# A nanobody against a Clp1 β-sandwich domain

The target is the N-terminal β-sandwich domain-containing protein Clp1 from Brachionus, and the sequence used here may represent a single domain of it. The binding site is made mostly of β-strands, with some adjoining loop residues, and presents both hydrophobic and charged side chains.

Target sequence: MQEFTLEPLTELRIETSVKCTLQLKSGFAEIFGTELSKNKDYTFPNGGKFAAFTWHGCTITISFLKKKII

Starting nanobody, 126 residues: QVQLVESGGGLVQAGGSLRLSCAASGRTFSIIRVGWFRQAPGKEREIVGAIRWRTGKTYYADSVRGRVTISRDYAQNTVYLQMNSLKPEDTAVYYCAAAIMQRIGSRTLYLGKLYWGQGTQVTVSS

Co-folded model of the target and the binder:
């Protein structure tokens, strides 16, 4: 699990083929224009190409779940 | 590296207008957004608005909505903040900042980082 502090007007951009789970820990953030709820799991089962953006700053955690084969 | 230089600040009467400029130089190809911020004496720095570098889409804070316009000159790598109907409460140092994506870690993760100009003083007298 990795934690990132995002400055205002910045984003965390993710591009992966493995399952990942993201949480907003503090502040405000959005993915594809949808505002995230704090401490809620947002899971991307097959990974993807996306970004968490913040207008005013935030702290985000992301976890990657590796598969045994591939 | 990106360098930002603000200009256009000064003294203006309440109700007046002022246009600030933010000239970007250096490795500008990685800029994704440019924002305008301000900091009044004794207050925390706050966002005024921002513009997406490639599309020109703008965002404005509620405190200035309807009174400011942000625009970009593609040829000059310059962003403008047009401020109208200025109030004494708008007195502050105004900063521009560029958000630039940077690769982090071993996975395809990129994190934006802000690069700041030195600021330009705007003083609105009553």

All the structures and binding effects described here are predicted by computation, and none is measured. Residues are numbered sequentially along each chain, without an antibody numbering scheme.

Each trial alters the nanobody and is compared with the working design, which is replaced only when a variant improves on it. Residues belong to the nanobody unless identified as the target's.

## Trial 1: Ile32→Thr + Arg33→Asp + Tyr110→Val + Gly112→Ala

In CDR1, Ile32 rests against target Glu11, while Arg33 forms a salt bridge with that glutamate and touches target Phe53. In CDR3, Tyr110 and Gly112 make backbone hydrogen bonds with target Arg13 and Glu11, respectively.

The result is a large predicted loss, and the complex cannot be modelled reliably. Placing an acid where arginine paired with a glutamate is a plausible cause, although any of the four substitutions may contribute.

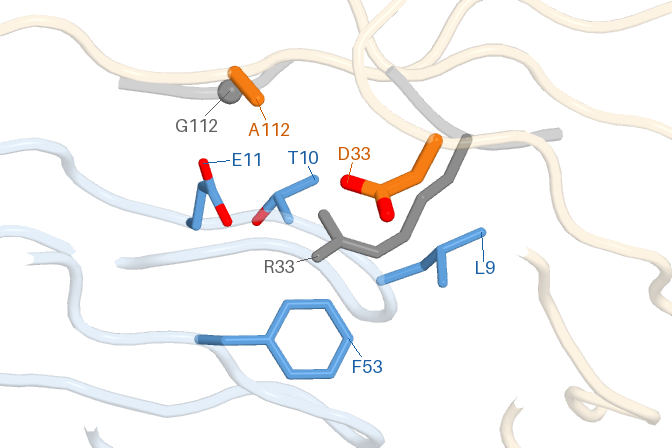
Arg33→Asp and Gly112→Ala near target Leu9, Glu11 and Phe53, with old side chains in gray, new ones in orange and target residues in blue. Throughout, dashed lines are the polar contacts of just the one model drawn; only those that persist from model to model count as bonds in the text.

## Trial 2: Arg107→Ala + Thr108→Pro + Tyr110→Ser + Lys113→Arg

All four positions lie in CDR3. Thr108 and Tyr110 pair through their backbones with target Glu15 and Arg13, and Thr108 also lies against Glu15. Arg107 has no persistent partner, and Lys113 only grazes target Glu7 and Thr10.

The combination is computed to be strongly unfavorable. The backbone bonds survive, but Leu109 loses target Phe64. A rigid proline on one side of that leucine and a much smaller residue on the other may disturb how it sits.

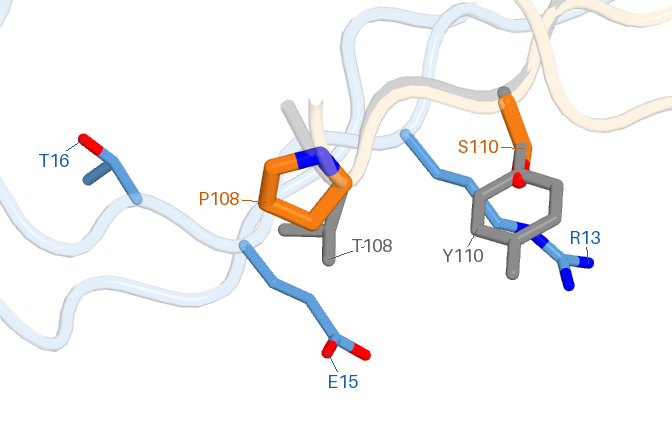
Thr108→Pro and Tyr110→Ser beside target Arg13, Glu15 and Thr16.

## Trial 3: Tyr110→Arg

Tyr110, whose backbone bonds to target Arg13, is now changed alone.

The predicted effect is negative. Arg110 keeps the backbone bond but brings its positive charge close to the target's arginine, and Leu109 again leaves target Phe64. Repulsion is a likely contributor, and removing the aromatic ring may carry a cost of its own.

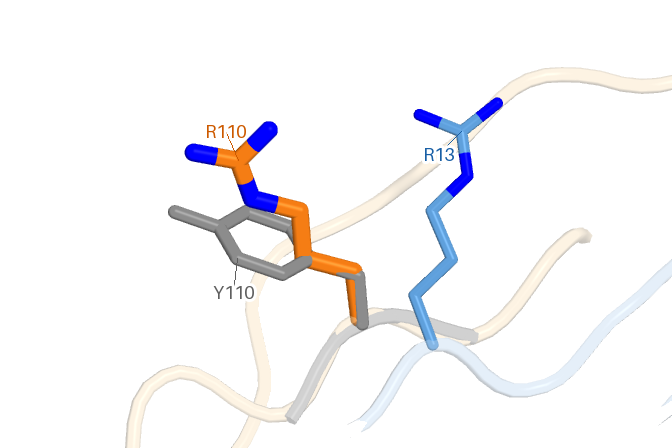
Tyr110→Arg next to target Arg13.

## Trial 4: Leu111→Phe + Gly112→Phe

In CDR3, Leu111 nestles against target Leu6 and Leu12, and Gly112 pairs with the backbone of target Glu11.

A large loss is predicted, with no dependable binding arrangement. Two adjacent rings probably cannot fit where the backbones approach so closely, but their individual effects are unresolved.

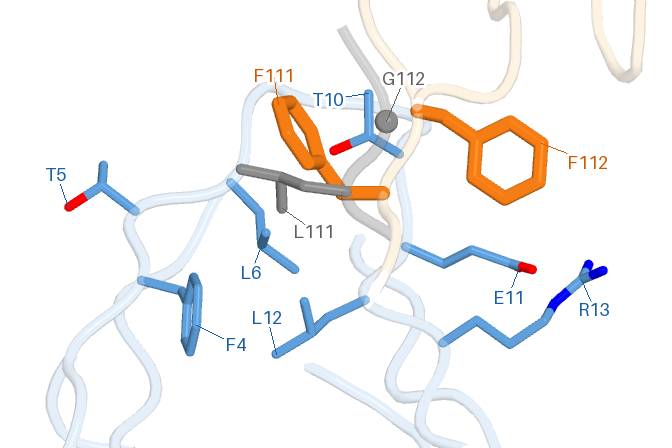
Leu111→Phe and Gly112→Phe near target Leu6, Glu11 and Leu12.

## Trial 5: Met101→Glu

Met101 of CDR3 lies against two oppositely charged target residues, Glu11 and Arg13.

This substitution gives a predicted gain and enters the working design. Glu101 forms a salt bridge with target Arg13, which apparently outweighs its proximity to the like charge of target Glu11. Farther along the loop, Thr108 picks up target Phe64 and Tyr110 picks up target Glu15.

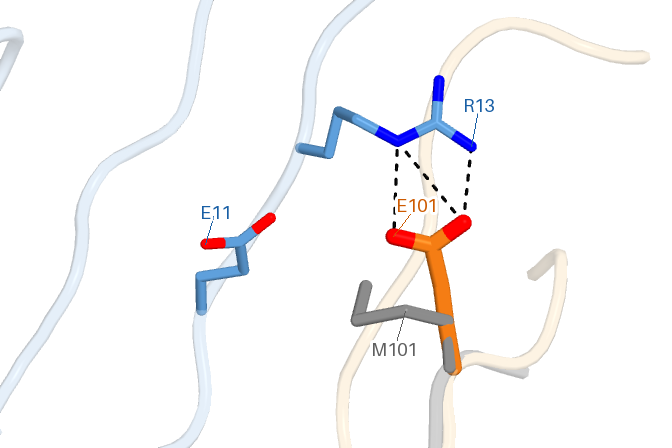
Met101→Glu with target Glu11 and Arg13.

## Trial 6: Gly35→Val

Gly35, at the end of CDR1, makes only glancing contact with target Leu9.

Valine is computed to be unfavorable. It does reach the target leucine, but Ala50 loses its own contact with that residue and Leu114 loses target Pro8. The added bulk seems to displace existing packing, suggesting that glycine leaves useful room.

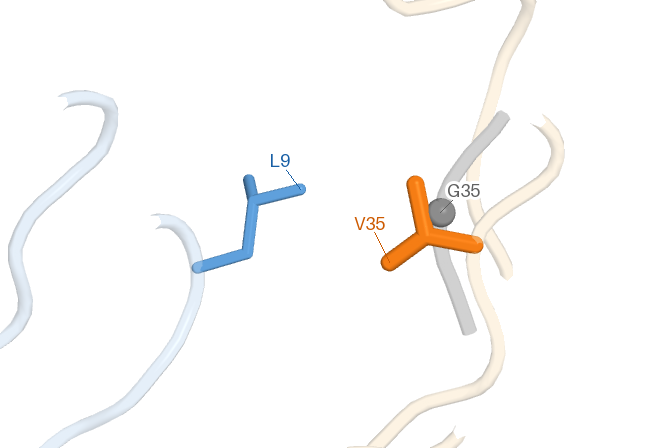
Gly35→Val beside target Leu9.

## Trial 7: Val34→Pro

The neighboring CDR1 residue, Val34, also just brushes target Leu9.

Here the predicted effect is strongly negative, and no reliable complex emerges. So marginal a contact hardly explains this. Proline lacks an amide hydrogen and restricts the backbone, so it may distort the segment that carries Arg33.

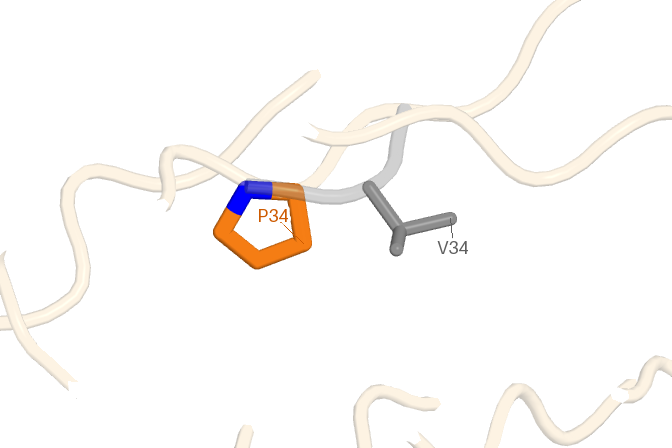
Val34→Pro, with no target residue near enough to be drawn.

## Trial 8: Thr108→Trp

Thr108 in CDR3 bonds to the backbone of target Glu15 and touches target Phe64.

The outcome is a predicted loss. Trp108 preserves both interactions and spreads across target Glu15, Thr16 and Val18. The contacts offer no explanation, but they show that touching more of the target need not improve a design.

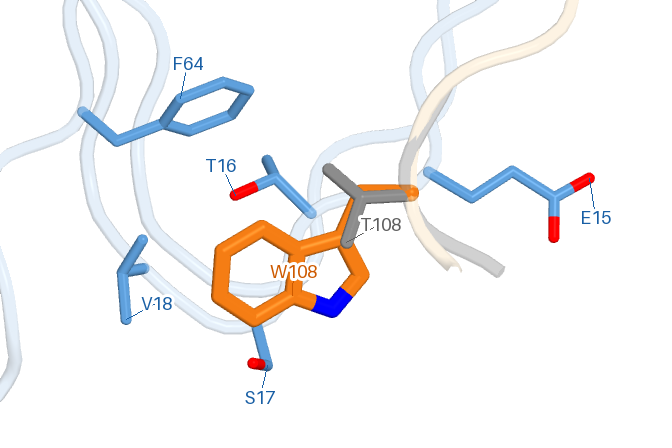
Thr108→Trp among target Glu15, Thr16, Val18 and Phe64.

## Trial 9: Ile104→Val + Lys113→Arg

Within CDR3, Ile104 sits against target Phe4, and Lys113 skims target Glu7 and Thr10.

The pair is computed to be roughly neutral and is not retained. Both new side chains keep the old contacts. Leu111 gains target Phe4, while framework Ile47 loses target Trp55 and Thr108 loses target Phe64, shifts that may offset one another.

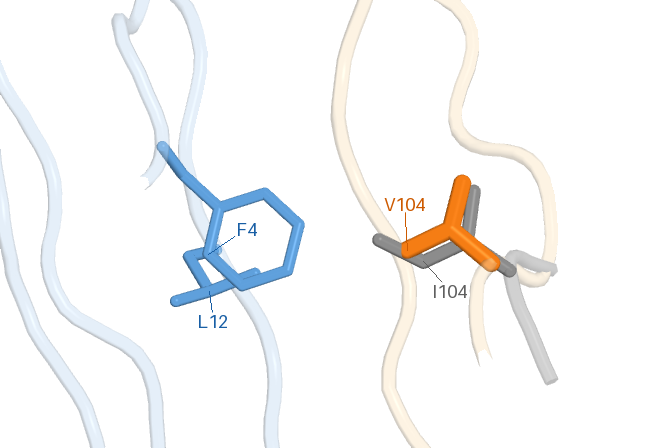
Ile104→Val near target Phe4 and Leu12.

## Trial 10: Ile32→Asp

Ile32 in CDR1 leans on target Glu11.

Predicted binding is essentially unchanged, so isoleucine stays. Asp32 places a negative charge near the target glutamate without an evident penalty. Perhaps water screens the charges, but the position does not appear to require a hydrophobic residue.

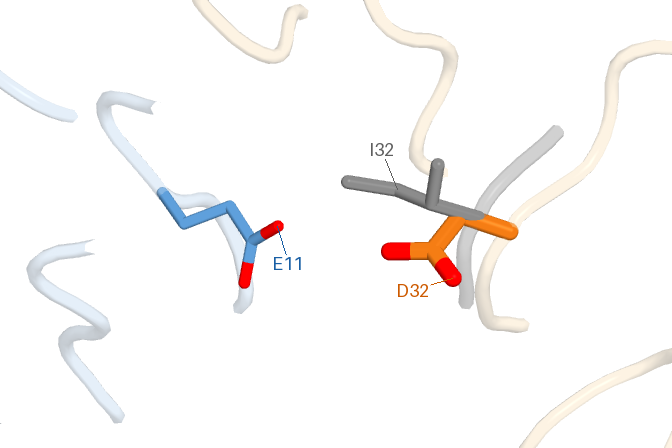
Ile32→Asp beside target Glu11.

## Trial 11: Lys113→Arg

Lys113, at the fringe of target Glu7 and Thr10, is now substituted by itself.

The predicted effect is negligible, and lysine remains. Arginine keeps the same charge and the same faint contacts, which probably makes the two interchangeable here.

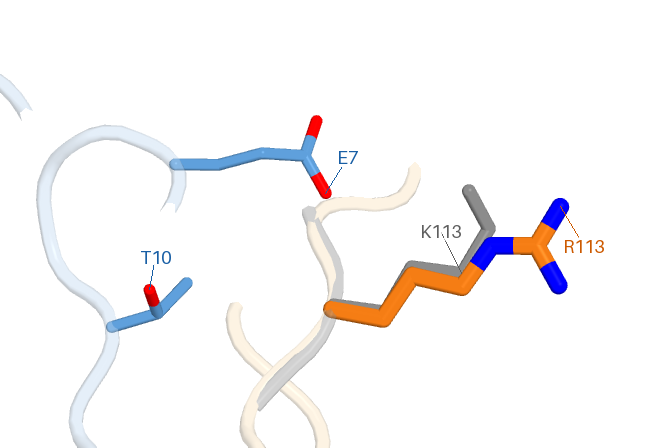
Lys113→Arg near target Glu7 and Thr10.

## Trial 12: Ile32→Thr + Lys113→Ile

This trial combines Ile32, which contacts target Glu11, with Lys113, which lightly touches target Glu7 and Thr10.

Together the substitutions are computed to be unfavorable. Thr32 has no lasting contact, Ile113 stays peripheral, and Thr108 shifts its packing from target Phe64 to Glu15. Since aspartate is tolerated at position 32, the lost charge or added branching at 113 may matter, though neither substitution is isolated.

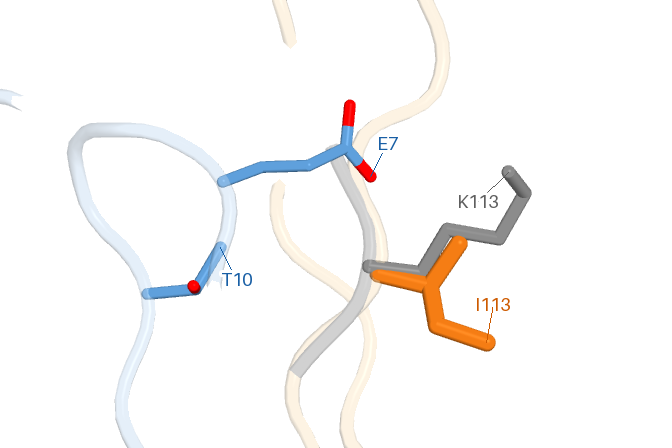
Lys113→Ile near target Glu7 and Thr10.

## Trial 13: Ile32→Val + Tyr59→Leu + Ile104→Val + Gly112→Ser

Ile32 contacts target Glu11, Tyr59 of CDR2 lies on target Trp55, and Ile104 meets target Phe4. Gly112 pairs with the backbone of target Glu11.

The predicted effect is positive, and all four substitutions join the working design. The valines keep their predecessors' contacts, and Leu59 touches target Phe53 as well as Trp55. Ser112 preserves the backbone pairing and adds a hydrogen bond to the main chain of target Glu11, as a small hydroxyl side chain is well suited to do.

Elsewhere, Arg52 of CDR2 gains a salt bridge with target Glu11, and Leu109 reaches target Ile62. Thr108 trades target Phe64 for Glu15, Tyr110 loses target Glu15, and Leu114 loses target Pro8. The new interactions plausibly outweigh the losses, but no single substitution can take the credit.

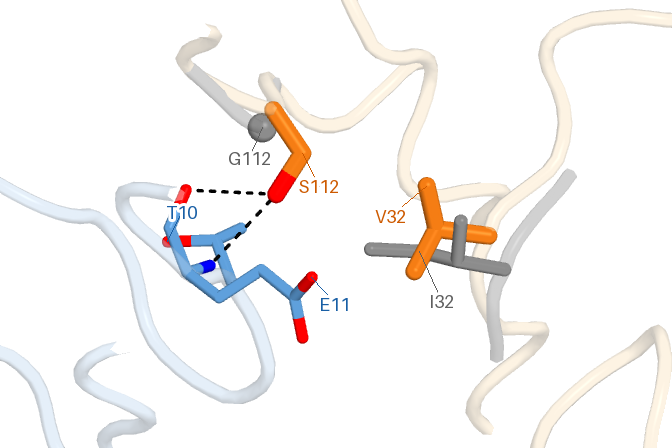
Gly112→Ser and Ile32→Val around target Thr10 and Glu11.

## Trial 14: Thr55→Ser

Thr55 in CDR2 makes no consistent contact with the target.

No appreciable change is predicted, and threonine is kept. Serine is equally detached, so removing a methyl group probably leaves the interface undisturbed.

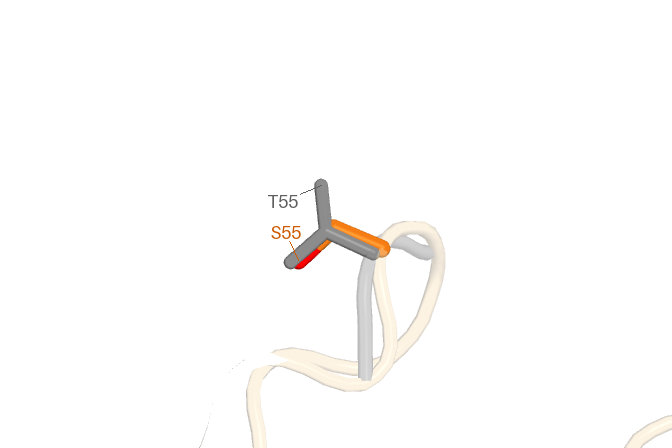
Thr55→Ser, with no target residue within drawing range.

## Trial 15: Val32→Ser + Leu109→Ile

Val32 touches target Glu11, while Leu109 of CDR3 sits among target Phe4, Ile14, Ile62 and Phe64.

A predicted loss follows. Ser32 falls out of contact, and Ile109 exchanges target Ile62 for Leu12. Arg52 loses its salt bridge and Arg33 its packing with target Leu9, although Ile47 gains target Pro8 and His56. Isoleucine branches closer to the backbone than leucine and may fit this hydrophobic patch less well, but the serine could also be responsible.

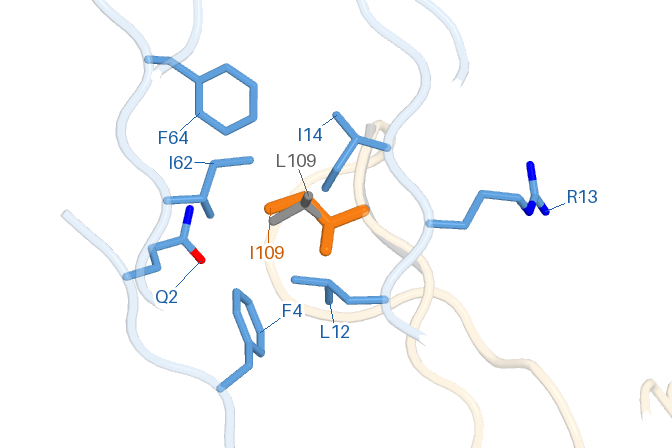
Leu109→Ile among target Phe4, Leu12, Ile14, Ile62 and Phe64.

## Trial 16: Arg103→Pro + Ser106→Gly

Neither Arg103 nor Ser106, both in CDR3, maintains contact with the target.

The pair is computed to be favorable and is carried into the working design. The new residues also stay clear of the target, while Thr108 moves its packing from target Glu15 back to Phe64. Direct contacts say little about the cause. Proline restricts the backbone and glycine permits unusual turns, so together they may favor the loop's bound shape.

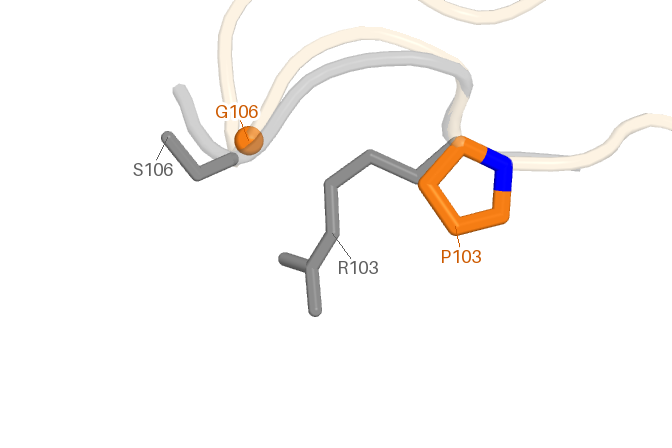
Arg103→Pro and Ser106→Gly, with no target residue close enough to appear.

## Trial 17: Ala50→Phe + Leu109→Val + Tyr110→Phe + Leu114→Phe

Ala50 of CDR2 touches target Leu9, and Leu109 occupies the patch formed by target Phe4, Ile14, Ile62 and Phe64. Tyr110 lies along target Arg13 and bonds to its backbone. Leu114 of CDR3 makes a backbone hydrogen bond to target Glu7 and contacts both Glu7 and Thr10.

The predicted loss is large. Phe50 meets target Trp55 instead of Leu9, and Val109 gives up target Ile14 and Ile62 while gaining Leu12. Phe110 keeps its contacts, and Phe114 keeps its hydrogen bond but shifts its packing from target Glu7 to Leu9.

Arg33, framework Phe37 and Leu59 lose packing with target Leu9, Pro8 and Phe53, respectively. Crowding around target Leu9 and an underfilled patch at position 109 are both plausible causes.

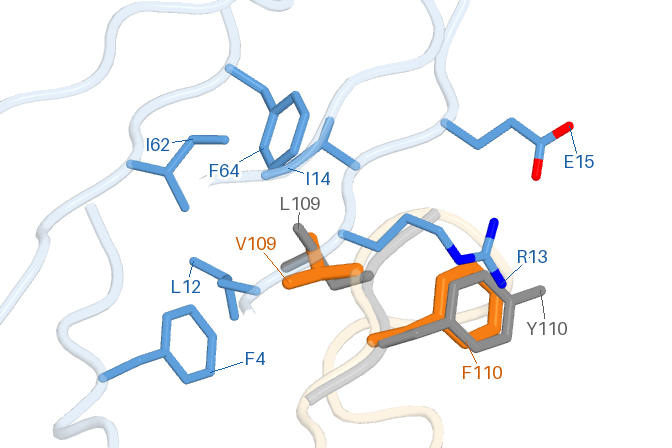
Leu109→Val and Tyr110→Phe near target Phe4, Arg13, Ile14, Ile62 and Phe64.

## Trial 18: Arg33→Glu + Val104→Gln + Thr108→His + Ser112→Thr

Arg33 forms a salt bridge with target Glu11, bonds to the backbone of target Leu9, and lies against target Leu9 and Phe53. Val104 contacts target Phe4. Thr108 touches target Phe64 and pairs with the backbone of Glu15, while Ser112 bonds to that of target Glu11.

This set is computed to be highly unfavorable. Glu33 retains only target Phe53, and Gln104 scarcely reaches target Phe4. His108 and Thr112 preserve the existing interactions, with the histidine also resting on target Glu15. As in trial 1, charge reversal at position 33 is a likely contributor, though it is never tested alone.

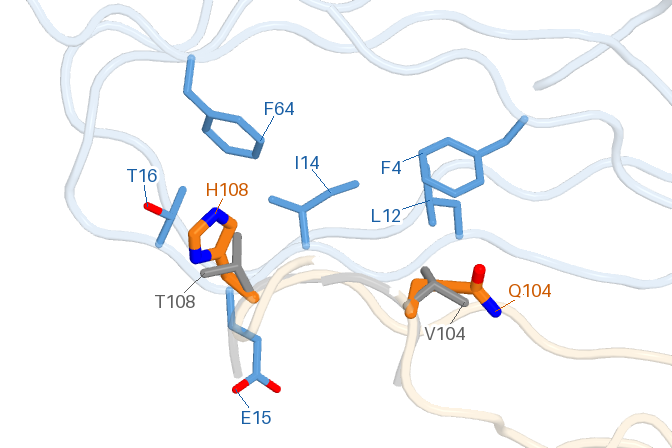
Thr108→His and Val104→Gln near target Phe4, Glu15 and Phe64.

## The final design

The best design comes from trial 16 and carries Ile32→Val + Tyr59→Leu + Met101→Glu + Arg103→Pro + Ile104→Val + Ser106→Gly + Gly112→Ser. It shows a large predicted gain over the starting nanobody, and its interface is modelled with confidence.

Final sequence: QVQLVESGGGLVQAGGSLRLSCAASGRTFSIVRVGWFRQAPGKEREIVGAIRWRTGKTLYADSVRGRVTISRDYAQNTVYLQMNSLKPEDTAVYYCAAAIEQPVGGRTLYLSKLYWGQGTQVTVSS

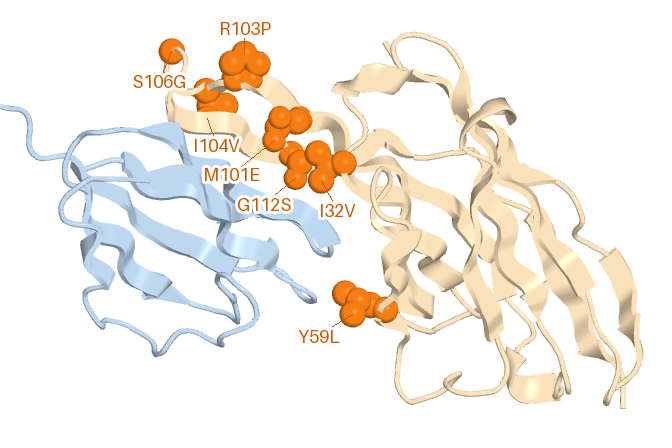
The whole final complex, with the target in pale blue, the nanobody in pale orange and the side chains that differ from the start as orange spheres.

## What this target wants from a binder

The predictions favor a CDR3 that runs alongside the target's strand, with positions 108, 110 and 112 bonding to the backbone of target Glu15, Arg13 and Glu11, and Leu114 bonding to target Glu7. Aliphatic side chains cover the adjacent hydrophobic surface: Leu109 at target Phe4, Ile14, Ile62 and Phe64, Leu111 at target Leu6 and Leu12, and valine or isoleucine at 104 against target Phe4. The preferred designs have threonine at 108, tyrosine at 110 and a small residue such as serine at 112, with Pro103 and Gly106 together in the noncontacting part of the loop.

Complementary charge is also favored, with Arg33 and Arg52 facing target Glu11 and Glu101 facing target Arg13. Phe37, Ile47 and the small Ala50 accommodate target Leu9, helped by the room left at Gly35, while Leu59 covers target Phe53 and Trp55.

Taken singly, arginine at 110, proline at 34, valine at 35 and tryptophan at 108 are all predicted to weaken binding. On the less certain evidence of combined substitutions, the predictions also argue against an acid at 33, large rings at 50, 111 or 112, and β-branched replacements for Leu109.